Client: What surface does the binder cover on this target, a DUF1844 domain-containing protein from a Thorarchaeota archaeon?

Consultant: A mostly helical patch, with hydrophobic side chains and glycines between acidic residues. All structures and outcomes here are computed, not measured.

Client: The target sequence is: MNENEIDILAEKVAIAIIDKLFEAGNLEISHFPPASEEEIMIGELGRLMTLMSTYEDKEEYEKAAIIKRKIEILQNKYNKK

The starting minibinder is: SSHRGALIEFRKSVSVIKRRLKRARAKGPSSLSPAEVAKYLSLLRTLIRVAERLGAPKSDIREAKNLVRFVKREFQ

Structure prediction before any mutation:
């Protein structure tokens, strides 16, 4: 196995370990290398969308509107030219 | 980096949007203003673009794209 193949294997093993630890619920991803901008954006968007839906289900529409505005800001930030 | 968490959050976002759009359709096509329709389309297209960059499964991308078509058919 050459140096490049060793590096690729090591990365795959590291990713698999992180996935298993995350699935167990015992590890937050912040203890590992930073996620890409895309991963951070989708993660934050998913969290905000879920929170907005929860507030709407509880009929807390003022809180849901605040979250909706945060979603719009996040989307615009990502879409800047 | 791990794309598994991002894929989960992508699916959640699409699910929330789908639920909101189905509720709106049940109230009738005029329940969403043209500005609201445009915002849903923009959000879905952003989600699809990011998910494509992260290499999300084609079936997940197709589901989100189907929702874009649903919005265009039912609200425009």
């Amino acid at each position: 196995m050459n140096e490049n193949e060793i590096d690729i294997l090591a990365e795959k093993v590291a990713i698999a370990i992180i996935d298993k630890l995350f699935e167990a619920g015992n590890l937050e991803i912040s203890h590992f290398p930073p996620a890409s901008e895309e991963e951070i954006m989708i993660g934050e968007l998913g969290r905000l969308m879920t929170l907005m839906s929860t507030y709407e289900d509880k009929e807390e529409y003022e809180k849901a509107a605040i979250i909706k505005r945060k979603i719009e800001i996040l989307q615009n930030k990502y879409n800047k030219k | 980096s791990s794309h598994r968490g991002a894929l989960i959050e992508f699916r959640k976002s699409v699910s929330v949007i789908k639920r909101r759009l189905k509720r709106a359709r049940a109230k009738g096509p005029s329940s969403l203003s043209p500005a609201e329709v445009a915002k849903y389309l923009s959000l879905l297209r952003t989600l699809i673009r990011v998910a494509e960059r992260l290499g999300a499964p084609k079936s997940d991308i197709r589901e989100a794209k189907n929702l874009v078509r649903f919005v265009k058919r039912e609200f425009q």

What does E9G+R19K do in the binder's first helix?

Consultant: The start has no reliable placement, so neither old residue has known partners. Computed binding goes up, and this becomes the running best. G9 lies lightly against target I42, G43 and G46, while K19 hydrogen-bonds to target S53 and forms a salt bridge with D57. Glycine may let the helices approach closely, but neither substitution can be credited alone.

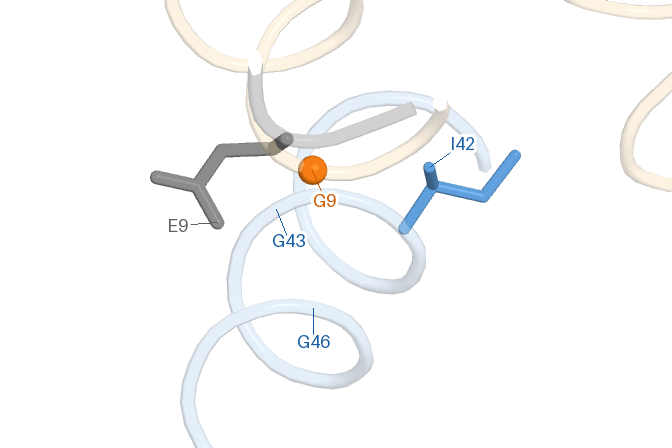
E9G beside target I42, G43 and G46, with the old side chain gray, the new one orange and target residues blue. The close-ups each come from a single predicted structure, whose polar contacts are dashed; the text goes by what most predictions agree on, which may be fewer bonds.

Client: What about S13T, a turn further along?

Consultant: Binder S13 hydrogen-bonds to the backbone of target G46. The modelled interaction gets weaker, and the placement becomes uncertain. Threonine's methyl may disturb that bond without adding enough hydrophobic contact to compensate.

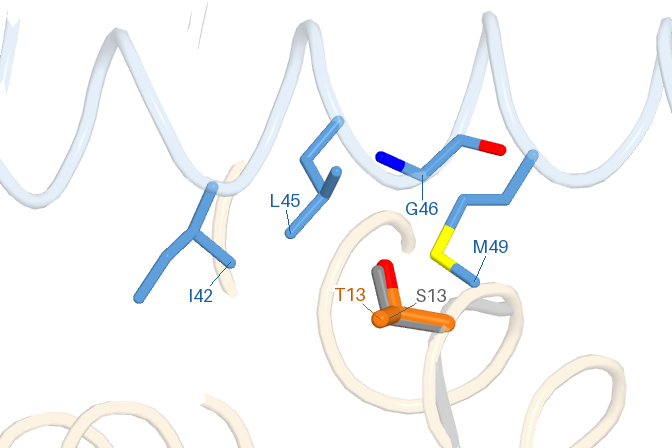
S13T with target I42, L45, G46 and M49.

Client: And its neighbor, K12I?

Consultant: Binder K12 rests on target G46. The variant underperforms badly in silico, with no dependable binding mode. A flexible lysine may lie across that spot more easily than branched isoleucine.

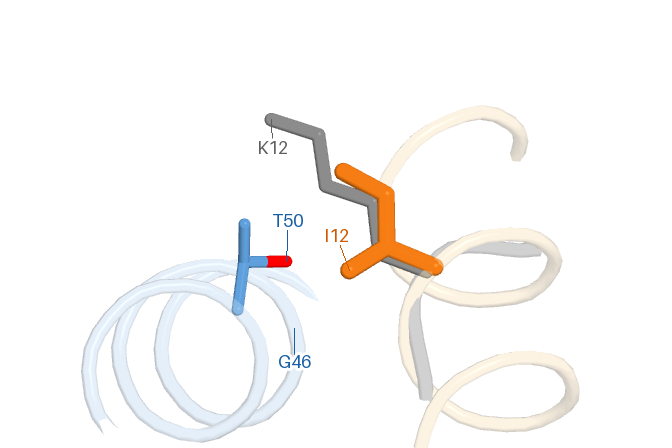
K12I with target G46 and T50.

Client: How does G9R+R49V fare?

Consultant: G9 grazes target I42, G43 and G46. R49, in the binder's second helix, pairs with target E38 and hydrogen-bonds to Y78. Computed binding goes down sharply, and no trustworthy arrangement remains. Crowding at position 9, the lost salt bridge, or both could be responsible.

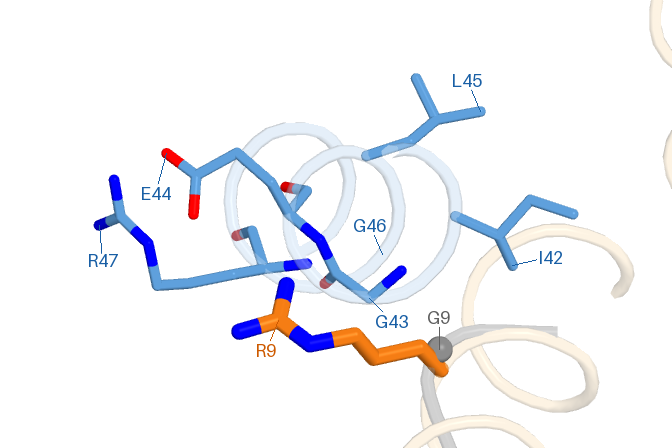
G9R against the target stretch from I42 to R47.

Client: What happens with R45N in the second helix?

Consultant: Binder R45 only brushes target D7. The modelled interaction is about unchanged, so the running best stays. Asparagine finds no lasting partner, suggesting the original contact matters little.

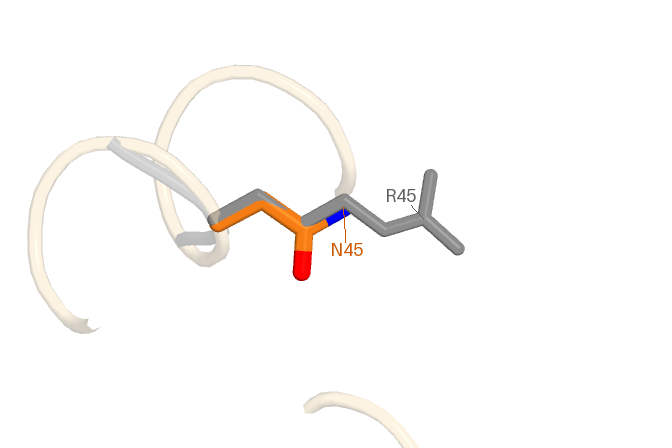
R45N, with no target residue close enough to draw.

Client: And V16N, back in the first helix?

Consultant: Binder V16 sits against target M49 and S53. This one underperforms in silico. Asparagine keeps the M49 contact and hydrogen-bonds to target T50 and S53, but the binder shifts and its K19 loses the bond to S53. The new polar contacts probably fail to repay the loss of valine's hydrophobic fit.

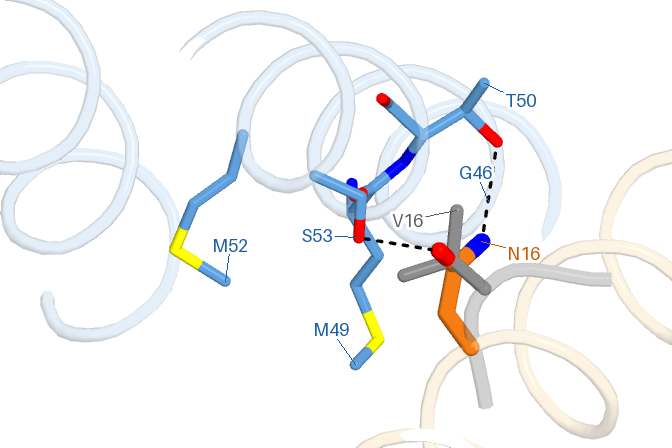
V16N with target M49, T50 and S53.

Client: What does S13I do?

Consultant: It replaces the serine bonded to target G46's backbone. Computed binding goes up substantially, and S13I joins the running best. The binder shifts, giving up its K19 bond to target S53, and I13 nestles among target I42, L45, G46 and M49. Since glycine has no side chain, G46 likely leaves a hollow with hydrophobic walls, which isoleucine fills better than serine or threonine.

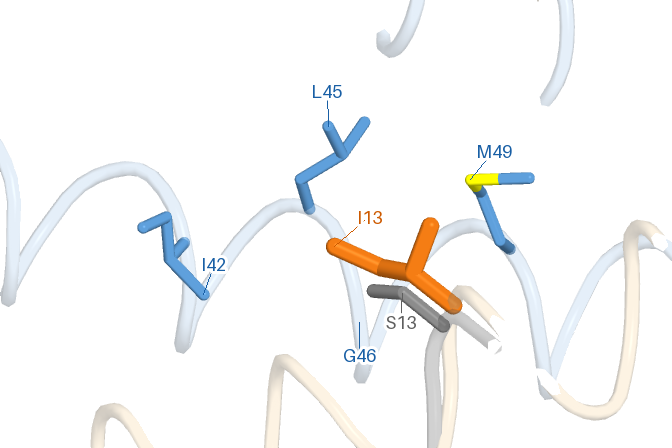
S13I with target I42, L45, G46 and M49.

Client: Does the charge reversal E52K matter?

Consultant: Binder E52, in the second helix, has no regular target partner. Computed binding holds level, and the substitution is not kept. Lysine finds no partner either, so this position seems to lie outside the interface.

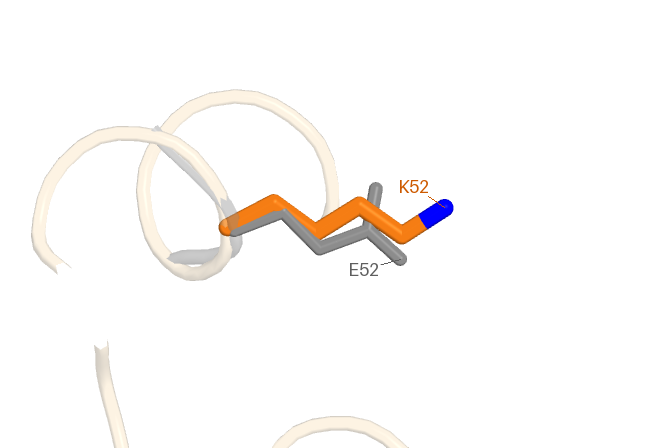
E52K, with no target residue within drawing range.

Client: How about S2D+I17Y in the first helix?

Consultant: Binder S2 touches A35 in a target loop, and I17 skims target M49. The modelled interaction gets much weaker, with no convincing placement. Aspartate may be repelled by nearby target E39, or tyrosine may be too bulky. The round cannot separate them.

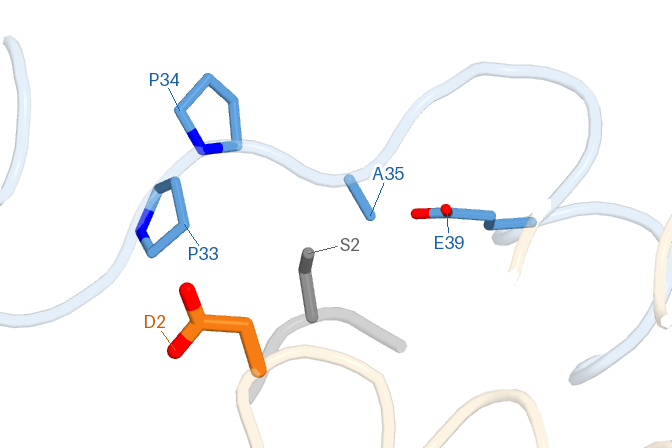
S2D with target P33, P34, A35 and E39.

Client: And P57K, in a binder loop?

Consultant: The proline makes no persistent target contact. The variant outperforms the running best in silico and replaces it. K57 has no steady partner either, though binder K19 regains its hydrogen bond to target S53. Direct contacts don't explain the gain; a more adaptable loop or added positive charge toward an acidic target might.

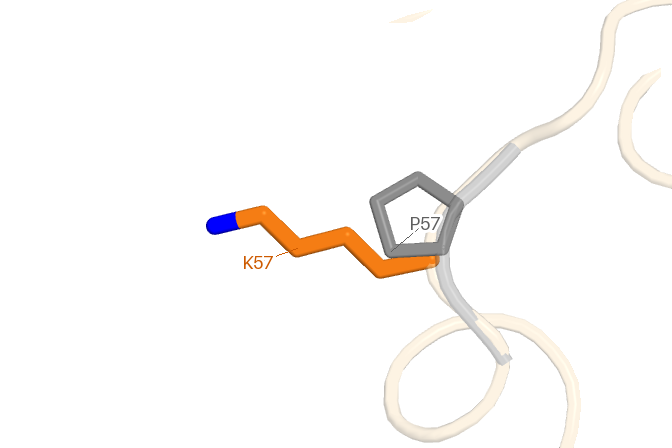
P57K, with no target residue near enough to show.

Client: What comes of H3R, near the binder's N-terminus?

Consultant: H3 hydrogen-bonds to target E39. Computed binding goes down. Arginine only grazes E39, and although binder A6 gains contact with target I42, binder S2 leaves A35 and K19 loses its bond to S53. Histidine's reach and geometry seem to matter more here than a full positive charge.

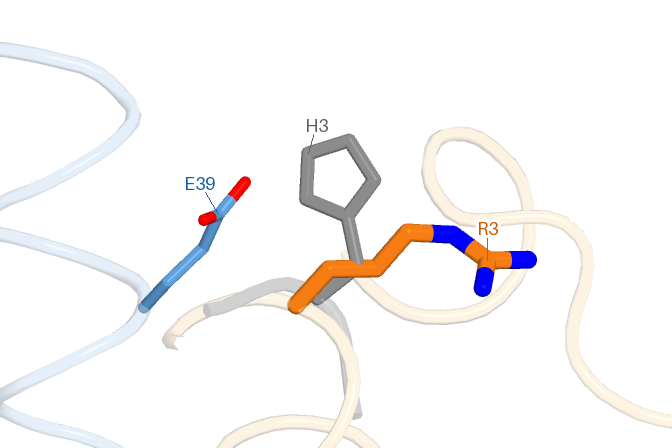
H3R with target E39.

Client: What if the next substitution is I13A?

Consultant: Binder I13 contacts target I42, L45, G46 and M49. With alanine, the modelled interaction gets far weaker. It only just reaches G46 and M49, and the binder moves, losing its L43 contact with target L45 and its R49 salt bridge to target E38. A methyl group probably leaves the hollow underfilled, and the few contacts gained elsewhere do not compensate.

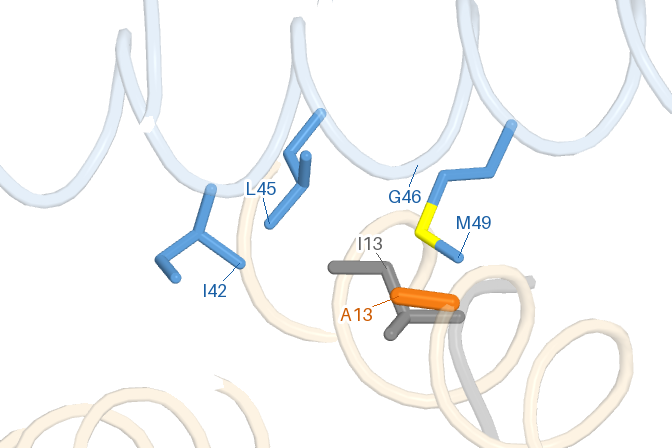
I13A with target I42, L45, G46 and M49.

Client: And R20N, further along that helix?

Consultant: Binder R20 lies on target M52 and forms a salt bridge with E56. Computed binding goes down steeply, and the arrangement becomes unreliable. Short, neutral asparagine probably replaces neither arginine's long hydrocarbon stem nor its charged tip.

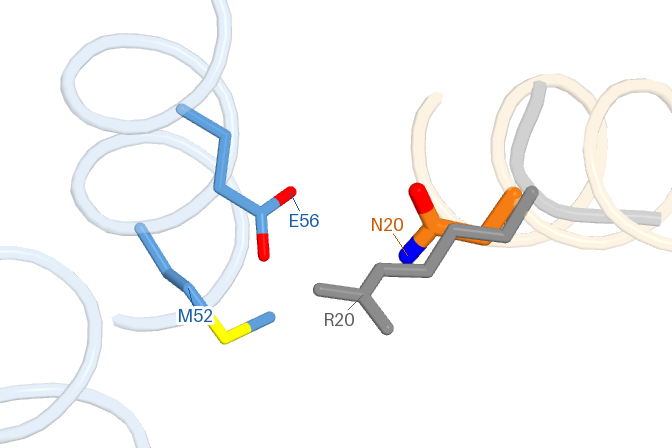
R20N with target M52 and E56.

Client: How does S2L do?

Consultant: Binder S2 rests on target A35. The variant underperforms by a wide margin in silico. Leucine still touches A35, so the contacts leave this drop unexplained.

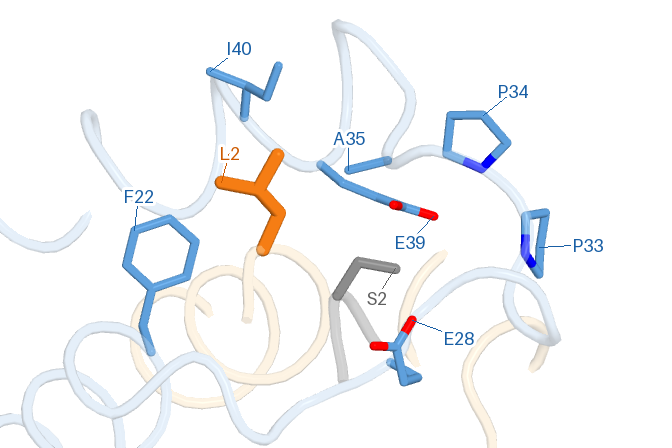
S2L with target residues including P34, A35, E39 and I40.

Client: What about I13L?

Consultant: It swaps the isoleucine lodged among target I42, L45, G46 and M49 for its isomer. The modelled interaction gets much weaker, and the binder has no secure placement. Leucine branches one carbon further out, so the hollow apparently selects for shape as well as size and hydrophobicity.

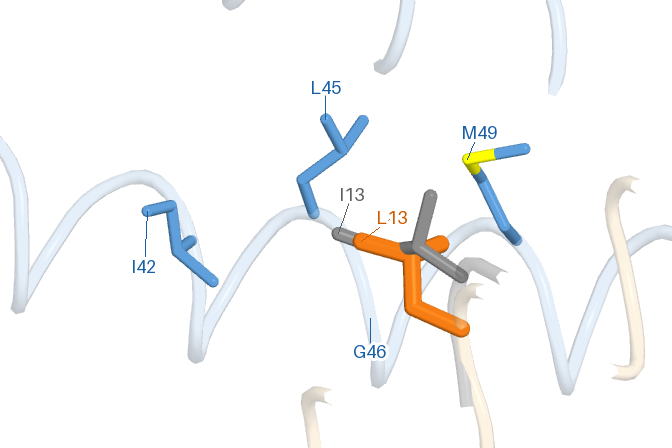
I13L with target I42, L45, G46 and M49.

Client: And R4Y+F10W in the first helix?

Consultant: Binder R4 has no stable partner, and F10 lightly touches target I42. Computed binding goes down. Y4 reaches target I18, while W10 still only skims I42. The binder shifts, its T46 meeting target E38 and its L54 leaving E39. The larger rings may disturb the seating, but neither can be singled out.

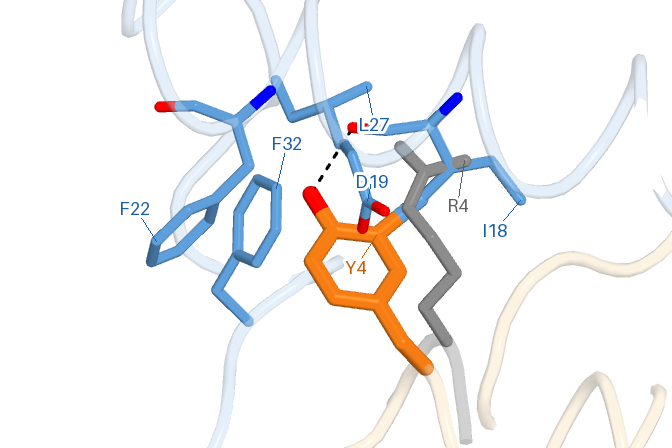
R4Y with target I18, D19, F22, L27 and F32.

Client: What does L43F do in the second helix?

Consultant: Binder L43 leans on target L45. The variant underperforms heavily in silico, and no credible binding mode emerges. A rigid ring may not fit where leucine does.

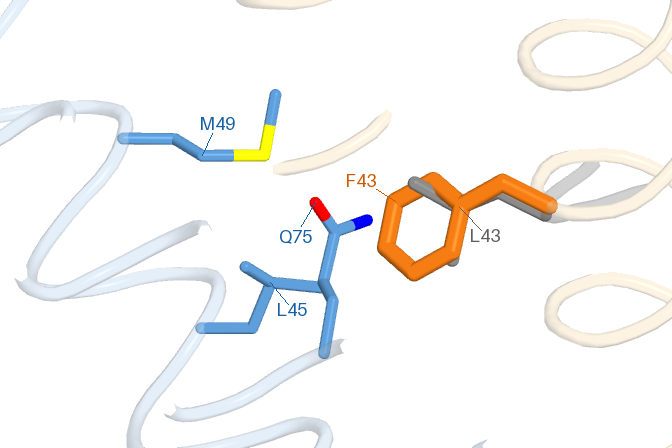
L43F with target L45, M49 and Q75.

Client: Which design comes out best overall?

Consultant: The one carrying E9G+S13I+R19K+P57K. It far outperforms the start in silico, and its interface is confidently predicted. Its sequence is: SSHRGALIGFRKIVSVIKKRLKRARAKGPSSLSPAEVAKYLSLLRTLIRVAERLGAKKSDIREAKNLVRFVKREFQ

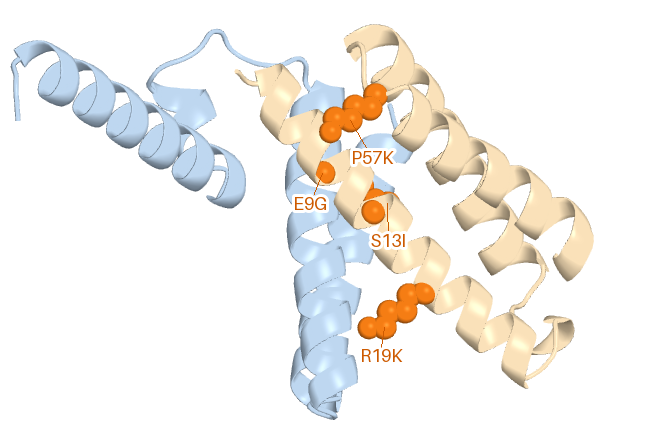
The whole final complex, with the target pale blue, the binder pale orange and side chains that differ from the start as orange spheres.

Client: So what does this target want from a binder?

Consultant: The predictions favor a closely fitted hydrophobic center. Binder position 13 wants isoleucine over target G46, between I42, L45 and M49. Beside it, valine suits 16, leucine 43 and lysine 12, while binder L47 and V50 cover target I42. Glycine at 9 and lysine at 19 look useful, though they are never tested in isolation.

They also favor long, positive side chains at both acidic ends. Binder K19, R20 and R23 meet target E56 and D57, and binder R49 and R53 meet target E38 and E39. Histidine at 3 supplies a hydrogen bond to target E39, and lysine is preferred to proline at 57, away from the interface.

The predictions argue against shrinking or reshaping I13, putting asparagine at 16 or 20, replacing K12 with isoleucine, and enlarging binder positions 2, 3 or 43.